A binder at this site on the Bacteroidota cell division protein ZapA faced a mixed chemical problem: covering exposed leucine and methionine on a helix while also satisfying the amides, charges and backbone groups around a neighbouring loop. The binder was an antibody Fv, and all numbering ran sequentially along each chain. Every structure and effect on binding came from computation, not experiment.

Target sequence: MDATQKIKINVVVAERSYRITVNSSDEEKVRKAVDLVNQNVKRNKENNVYRDFQDLLSMSCLQFATENVKYEADHTYRDQCLEQKLEELSALLDENLDS

Starting design: VH: QVQLKESGPGLVQPSQTLSLTCTVSGFSHTIYMDNWVRQATGRGLEWMGGVYHVGMTFYNSALKSRLTITRDTSKSQVFLKMHSLQSEDTATYYCARTTFNFDQFILKMDAWGQGTTVTVSS VL: DIQMTQSPASLSASLGETVTIECRASEDIRKALAWYQQKPGKSPQLLIYNANKLETGVPSRFSGSGSGTQYSLKINSLQSEDVASYFCQHHVFSLSTFGGGTKLELK

Modelled complex:
Amino acid sequence: MDATQKIKINVVVAERSYRITVNSSDEEKVRKAVDLVNQNVKRNKENNVYRDFQDLLSMSCLQFATENVKYEADHTYRDQCLEQKLEELSALLDENLDS
Amino acid sequence: QVQLKESGPGLVQPSQTLSLTCTVSGFSHTIYMDNWVRQATGRGLEWMGGVYHVGMTFYNSALKSRLTITRDTSKSQVFLKMHSLQSEDTATYYCARTTFNFDQFILKMDAWGQGTTVTVSS
Amino acid sequence: DIQMTQSPASLSASLGETVTIECRASEDIRKALAWYQQKPGKSPQLLIYNANKLETGVPSRFSGSGSGTQYSLKINSLQSEDVASYFCQHHVFSLSTFGGGTKLELK
Repeated sequence: MDATQKIKINVVVAERSYRITVNSSDEEKVRKAVDLVNQNVKRNKENNVYRDFQDLLSMSCLQFATENVKYEADHTYRDQCLEQKLEELSALLDENLDS
Repeated sequence: QVQLKESGPGLVQPSQTLSLTCTVSGFSHTIYMDNWVRQATGRGLEWMGGVYHVGMTFYNSALKSRLTITRDTSKSQVFLKMHSLQSEDTATYYCARTTFNFDQFILKMDAWGQGTTVTVSS
Repeated sequence: DIQMTQSPASLSASLGETVTIECRASEDIRKALAWYQQKPGKSPQLLIYNANKLETGVPSRFSGSGSGTQYSLKINSLQSEDVASYFCQHHVFSLSTFGGGTKLELK
């Protein structure tokens, strides 16, 4: 299984180089995540609402965390809507099967 | 529209602890920080500190040793506690919201409460 | 810490005049500067953000300019409702600092 293979890759995250070990099956996802972080940090750096580099990282972390919380809430809502719809369909099926 | 309203005691004695509440109504879809700003009569504005929607806090370094800002998200409230009050702490205390716009990366302190006056006297 | 120095502390002007209020930062603040109007007995209201951007609903006779450490608020064609105190503010993600204020009065 390719998921058990470990490889070492070099990445630059927020202007600092890292050599990290990842599963070979995850390499593309990790590189995409690094790109997303770097794009966000760059955009925060291009605006003028930070004091220092820690502000830049904190803004990026807060942005990703806020989106994740919204994503989790959206998943919960969709799950509840699906459950409600399945209950409605079940009730409708019971009415027609009893007839 | 976000609306903010401060509440708390109008008169306190020196060395006591000030407790103020900012009640927020309205909804925000973005990153925000709720701030406390005070103004002594006839004087300038002094930023005291703020708390982000996720609970992360920042303080004016001159006040940090005796100041705590917290929030209760379930009640849409922000709190200020300030210890060791002195006559210099007599002021109008405002809460104000800073909104950070993700798309334009703009940070604005554009919503202010009416303020509550606190007098520290012996 | 960044210090904001605002001048003049008070200003008298006639209706229709153009007035300028100055704000100086102790270091480069990269246009992270706002201006506020506070009428007597009222809370502050945002006029200008990012040094030169006009907040919605603010009359176009207000304008902001500057870069680096030096910033200005200009009020063209002064109106009676412009009698107020004005404050500059440096505000970033992790802090805020206000200038000392300028009290504007009519002659």

The first step made heavy I31→Y + heavy F105→N + light R30→K. Heavy I31 had touched target L62, heavy F105 had lain against target R43, N44 and N47, and light R30 had hydrogen-bonded to the target loop at N48 and Y50. Compared with the start, predicted binding was tighter, and this became the running best. The tyrosine covered target L62, Q63 and T66, the asparagine met N47, and the lysine met V49. Heavy F102 gained a backbone hydrogen bond to target N48, while heavy F100 and L107 lost contacts. Wider helix coverage may have helped, though no change was isolated.

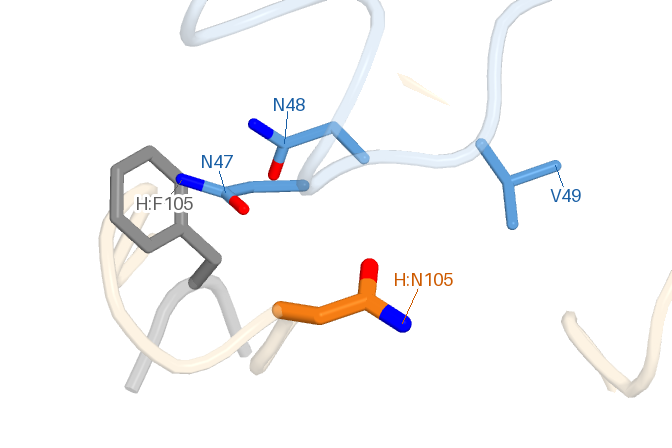
Heavy F105→N near target N47, N48 and V49, with the old side chain gray, the new one orange and target residues blue. Throughout, dashed lines are the polar contacts of just the one model drawn; the text goes by what most predictions agree on, which may be fewer bonds.

Next came heavy N105→T + light I29→F, replacing residues that rested on target N47 and grazed V49, respectively. Modelled affinity slipped. The threonine hydrogen-bonded to target N44, N47 and Q63, and the phenylalanine found no steady partner. The pose shifted, pulling heavy F102 off target N48, M59 and L62, which perhaps outweighed the new bonds.

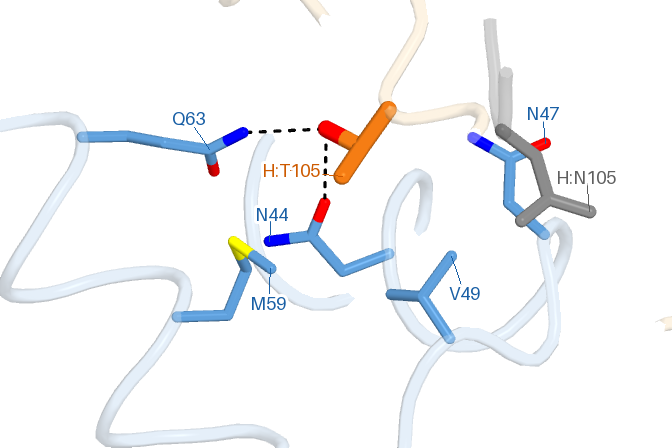
Heavy T105 in place of asparagine, among target N44, N47, V49, M59 and Q63.

Heavy Y31→R + light S94→Y replaced the ring over target L62, Q63 and T66 and the serine bonded to target R51 and D55. Predicted affinity declined sharply, and no reliable pose emerged. A tyrosine may have been too large for the serine's polar niche, but the arginine could also have been responsible.

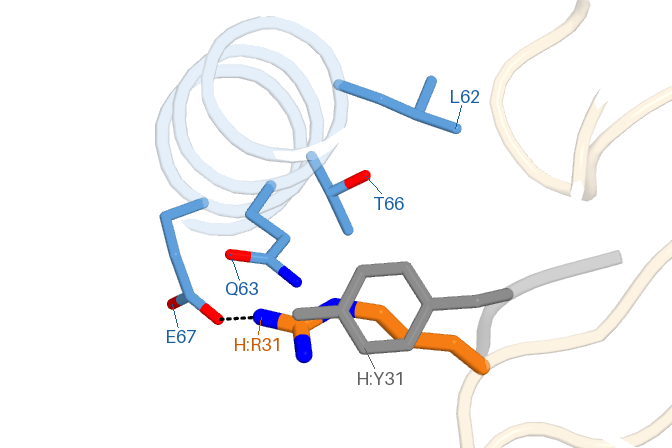
Heavy Y31→R beside target L62, Q63, T66 and E67.

Heavy F102→I + light F93→Y altered two rings that shared target M59 and L62, the heavy one also reaching Q63 and the light one S58. The pair strongly disfavored binding in the model and left the placement uncertain. A branched side chain might have covered this patch poorly, or the added hydroxyl might have lacked a partner.

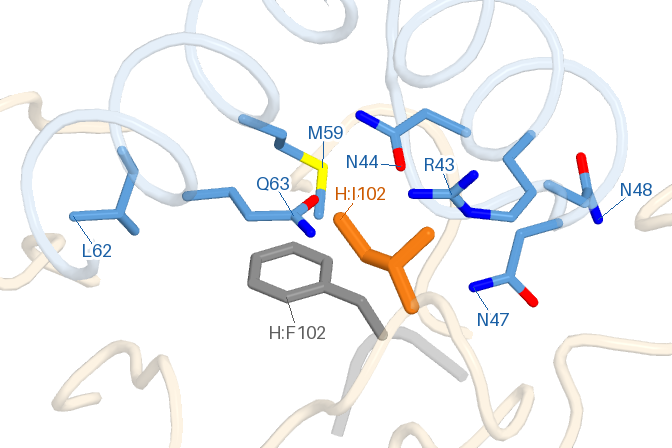
Heavy F102→I with target N48, M59, L62 and Q63.

In heavy N101→S + heavy F102→Y + light K30→L, the original residues had respectively brushed target N48, covered M59, L62 and Q63, and leaned on V49. The variant was expected to bind far more loosely and had no dependable pose. Even a hydroxyl on the heavy 102 ring may have been unwelcome, although the accompanying changes clouded that reading.

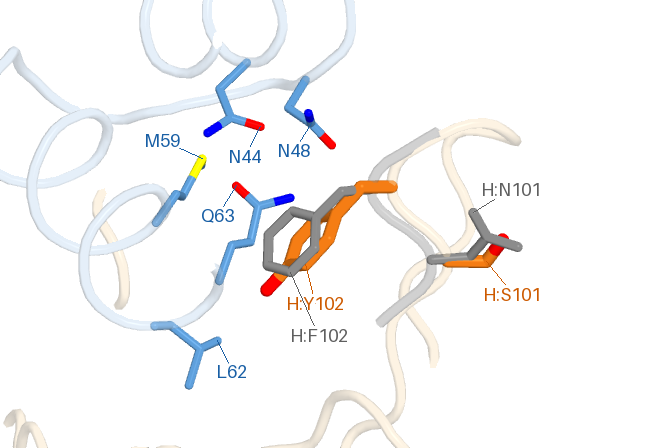
Heavy F102→Y + heavy N101→S laid onto the earlier pose, near target N48, M59, L62 and Q63.

Heavy F102→S + heavy N105→G removed the same ring and the amide beside target N47. The prediction was a regression from the running best, without a trustworthy pose. Such small residues would probably leave the hydrophobic patch uncovered and the heavy CDR3 loop more flexible.

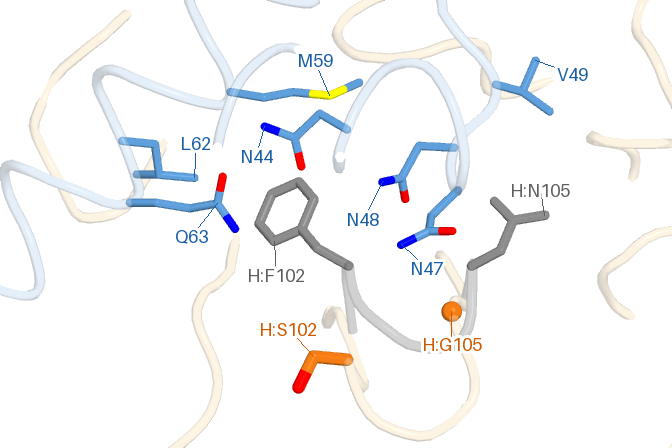
Heavy F102→S + heavy N105→G on the earlier pose, with target N47, N48, M59 and L62.

Heavy Y52→T + heavy H53→Q exchanged two rings on target L62, the histidine also hydrogen-bonded to target T66. Against the running best, this produced tighter computed binding and was carried forward. The threonine only skimmed target L62, and the glutamine stayed against it. Heavy M56 gained target C61, heavy F100 reached L62, and heavy F102 settled against N48. Trimming bulk plausibly let these neighbours seat more closely.

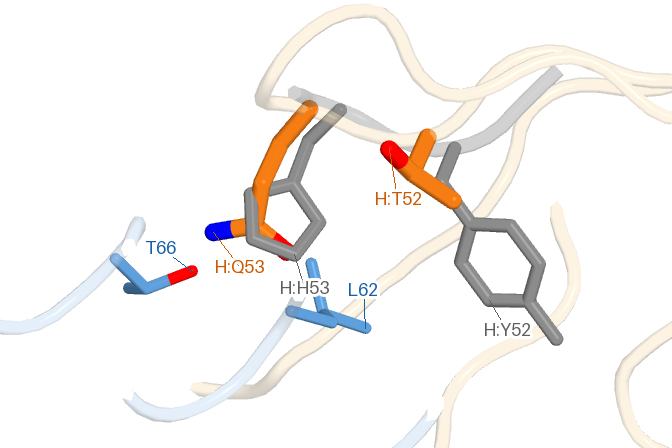
Heavy H53→Q + heavy Y52→T next to target L62 and T66.

Light F93→K + light S94→R put positive charges where a ring had covered target S58, M59 and L62 and a serine had bonded to D55. Predicted affinity fell steeply, and the model could not place the binder confidently. Despite the nearby acid, long cations probably suited neither the nonpolar patch nor the neighbourhood of target R51.

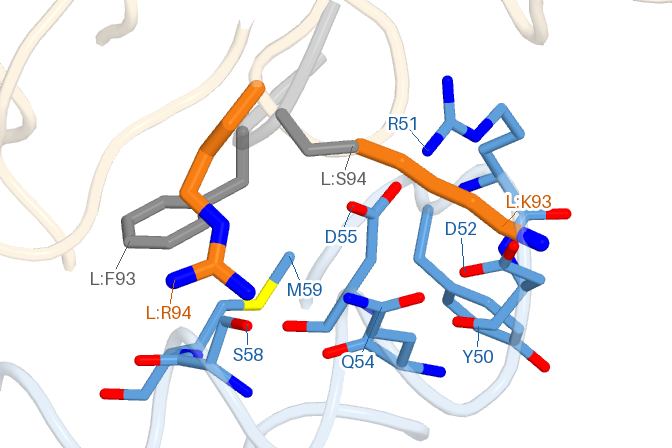
Light S94→R + light F93→K laid onto the earlier pose, near target R51, D55, S58 and M59.

Heavy T52→I + heavy M56→T changed a residue at the edge of target L62 and one spanning S58, C61 and L62. Modelled affinity declined. The isoleucine reached target S58, but the threonine merely grazed Q54 and S58, and heavy V54 and F100 lost target A65 and L62, respectively. The shorter side chain at heavy 56 seemed unable to replace methionine's reach.

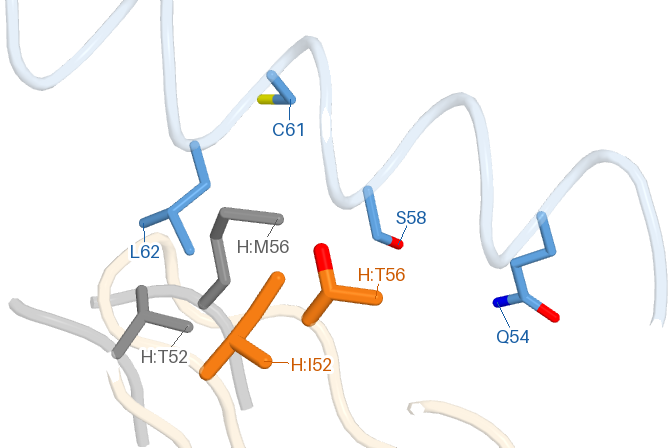
Heavy M56→T + heavy T52→I against target Q54, S58, C61 and L62.

Heavy F102→S + heavy D103→S took away the ring on target N48, M59, L62 and Q63, and an acid loosely adjoining R43 and N47. This was predicted to disfavor binding heavily, with no credible pose. The recurring trouble on replacing heavy F102 suggested an anchoring role, though the lost charge may have contributed.

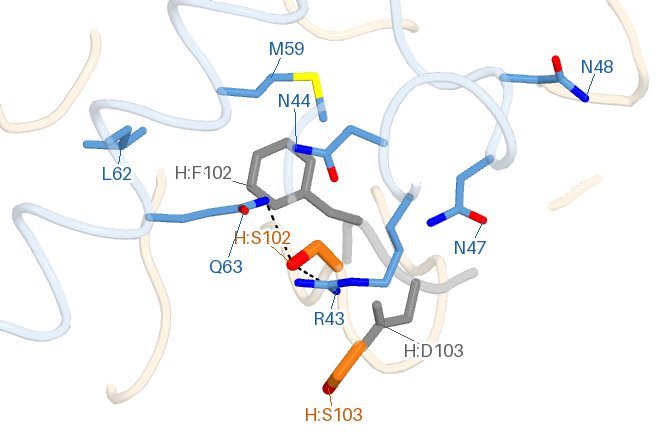
Heavy F102→S + heavy D103→S with target R43, N47, M59 and L62.

Heavy T52→I + light S94→Y revisited the threonine bordering target L62 and the serine bonded to D55. The binder was computed to hold the target much more loosely, in no well-defined position. Since the isoleucine had previously allowed a pose and the tyrosine had not, crowding at light 94 was the likelier cause.

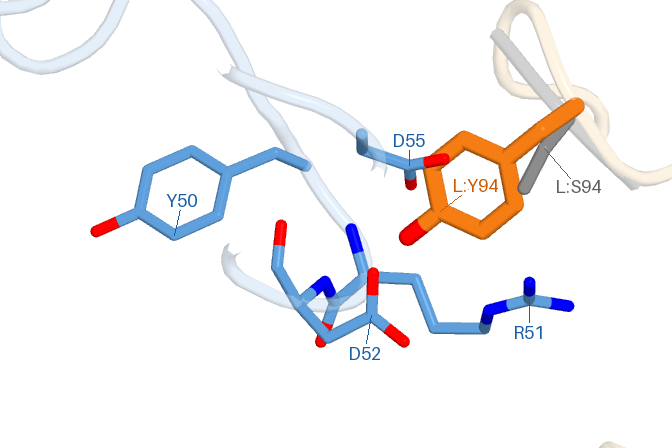
Light S94→Y on the earlier pose, beside target Y50, R51, D52 and D55.

Heavy M56→F + light V92→Y enlarged residues lying on target S58, C61 and L62 and on target R51, respectively. The prediction showed essentially no change from the running best, which was retained. The phenylalanine kept target C61 and L62, and the tyrosine spread over V49, Y50 and R51, while light A32 lost V49. Both positions appeared to accept rings, unless opposing effects cancelled.

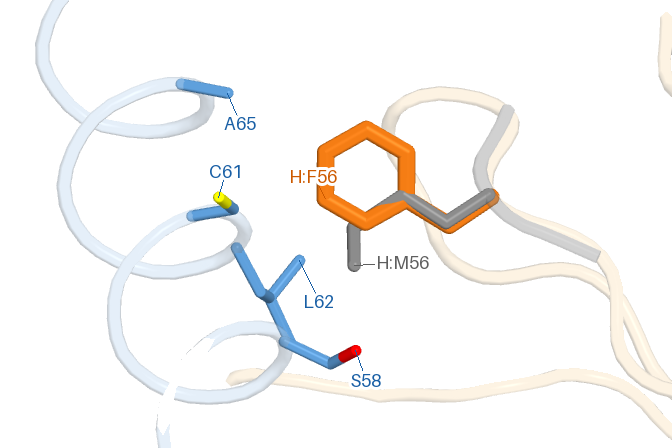
Heavy M56→F along target S58, C61, L62 and A65.

The next step was heavy D103→H + heavy N105→F + light H91→L. The aspartate had lain loosely by target R43 and N47, the asparagine had touched N47 and N48 and bonded to the V49 backbone, and the histidine had lacked a steady contact. Predicted binding was much looser than for the running best, and the pose was unresolved. Restoring phenylalanine would have sacrificed that hydrogen bond, but any of the changes could have mattered.

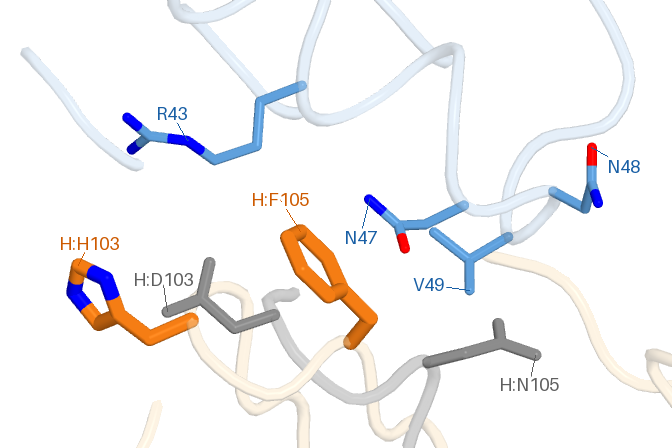
Heavy N105→F + heavy D103→H near target R43, N47, N48 and V49.

Heavy H29→D + light V92→I changed a histidine by then without steady contact and the valine on target R51. Computed affinity climbed, giving a new running best. The aspartate approached target K70, and the isoleucine extended across V49, Y50 and R51, although heavy N105 lost its backbone bond. Tyrosine had touched the same residues without a net gain, so isoleucine's shape or the complementary charge may have made the difference.

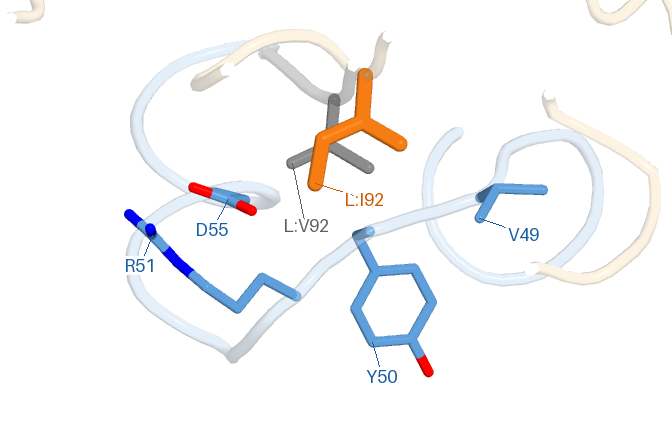
Light V92→I beside target V49, Y50, R51 and D55.

Heavy Y31→Q + heavy D103→S replaced the tyrosine over target L62, Q63 and T66, now also hydrogen-bonded to E67, and the acid near R43 and N47. Expected affinity declined greatly. The glutamine kept the packing partners but not the bond to target E67, the serine barely met N47, and heavy V54 lost A65. These modest differences did not fully explain the drop; the ring's breadth or the acid's attraction to target R43 may have counted.

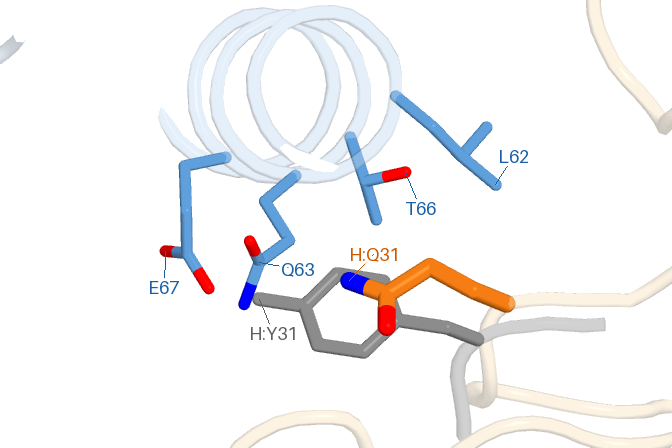
Heavy Y31→Q facing target L62, Q63, T66 and E67.

Heavy Q53→G + heavy F102→L + heavy D110→Q altered a glutamine on target L62, the ring over N48, M59, L62 and Q63, and an acid without steady target contact. The combination disfavored predicted binding. The leucine preserved the ring's other contacts, including the backbone bond, but both it and the glycine let go of target L62, and heavy Q110 engaged nothing. Uncovering target L62 was the likely cost.

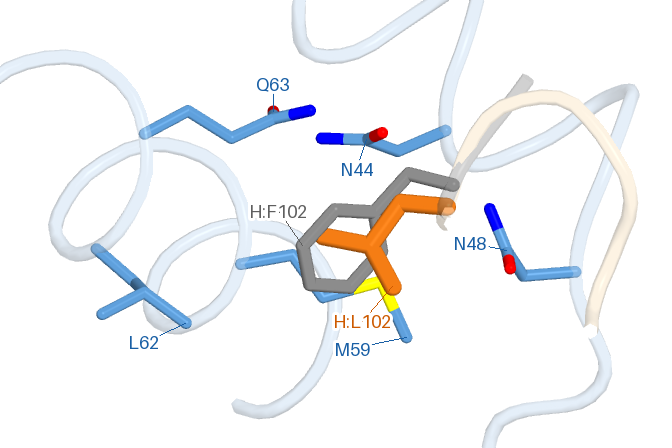
Heavy F102→L among target N44, N48, M59, L62 and Q63.

Heavy L107→Q + light F93→I replaced a leucine no longer in steady contact and the ring on target S58, M59 and L62. The binder was predicted to bind more tightly, and both changes were kept. The glutamine hydrogen-bonded to the target V49 backbone, as heavy N105 did once more. The isoleucine lay on target D55, S58 and M59, heavy F58 reached S58, and light S94 lost its bond to R51. Satisfying the loop backbone plausibly helped, while heavy residues still covered target L62.

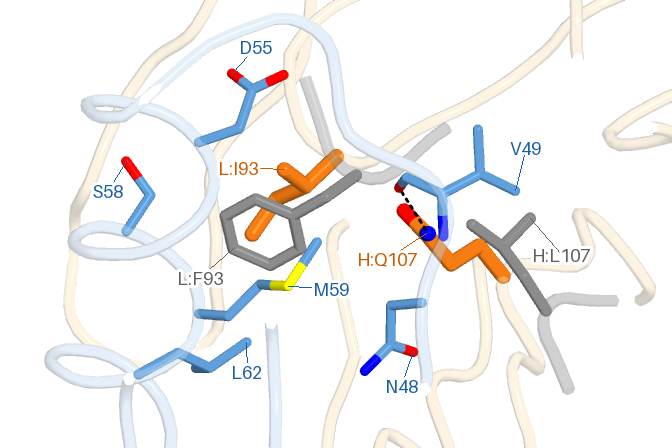
Light F93→I + heavy L107→Q with target N48, V49, D55, S58, M59 and L62.

That variant was the best overall, with a confidently modelled interface and far better predicted binding than the start. It carried heavy H29→D + I31→Y + Y52→T + H53→Q + F105→N + L107→Q and light R30→K + V92→I + F93→I.

Final design: VH: QVQLKESGPGLVQPSQTLSLTCTVSGFSDTYYMDNWVRQATGRGLEWMGGVTQVGMTFYNSALKSRLTITRDTSKSQVFLKMHSLQSEDTATYYCARTTFNFDQNIQKMDAWGQGTTVTVSS VL: DIQMTQSPASLSASLGETVTIECRASEDIKKALAWYQQKPGKSPQLLIYNANKLETGVPSRFSGSGSGTQYSLKINSLQSEDVASYFCQHHIISLSTFGGGTKLELK

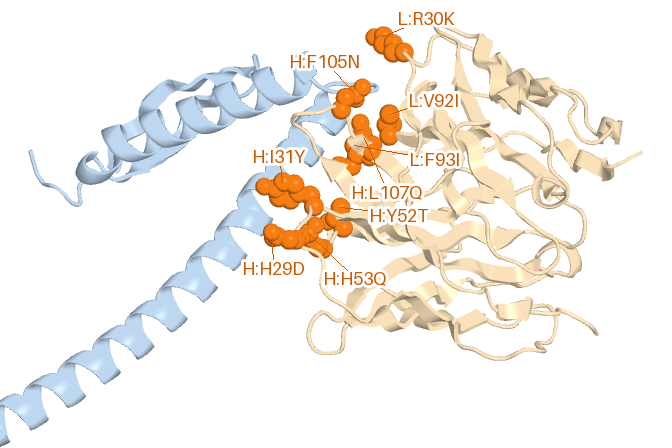
The whole final complex, with the target pale blue, the binder pale orange and side chains differing from the start as orange spheres.

Although every change was tested in combination, the predictions favored broad cover of target M59 and L62: phenylalanine at heavy 102, tyrosine at heavy 31 reaching E67, a long hydrophobe at heavy 56, and isoleucine at light 93, with less bulky polar residues at heavy 52 and 53. At the target loop, they favored amides at heavy 105 and 107 for the V49 backbone and isoleucine at light 92 across V49 to R51. Around the rim, they favored serine at light 94 for target D55 and aspartate at heavy 29, which ultimately formed a salt bridge with target K70. They argued against replacing heavy F102, Y31 or D103, shortening heavy M56, placing bulk at light 94, or putting positive charges at light 93 and 94.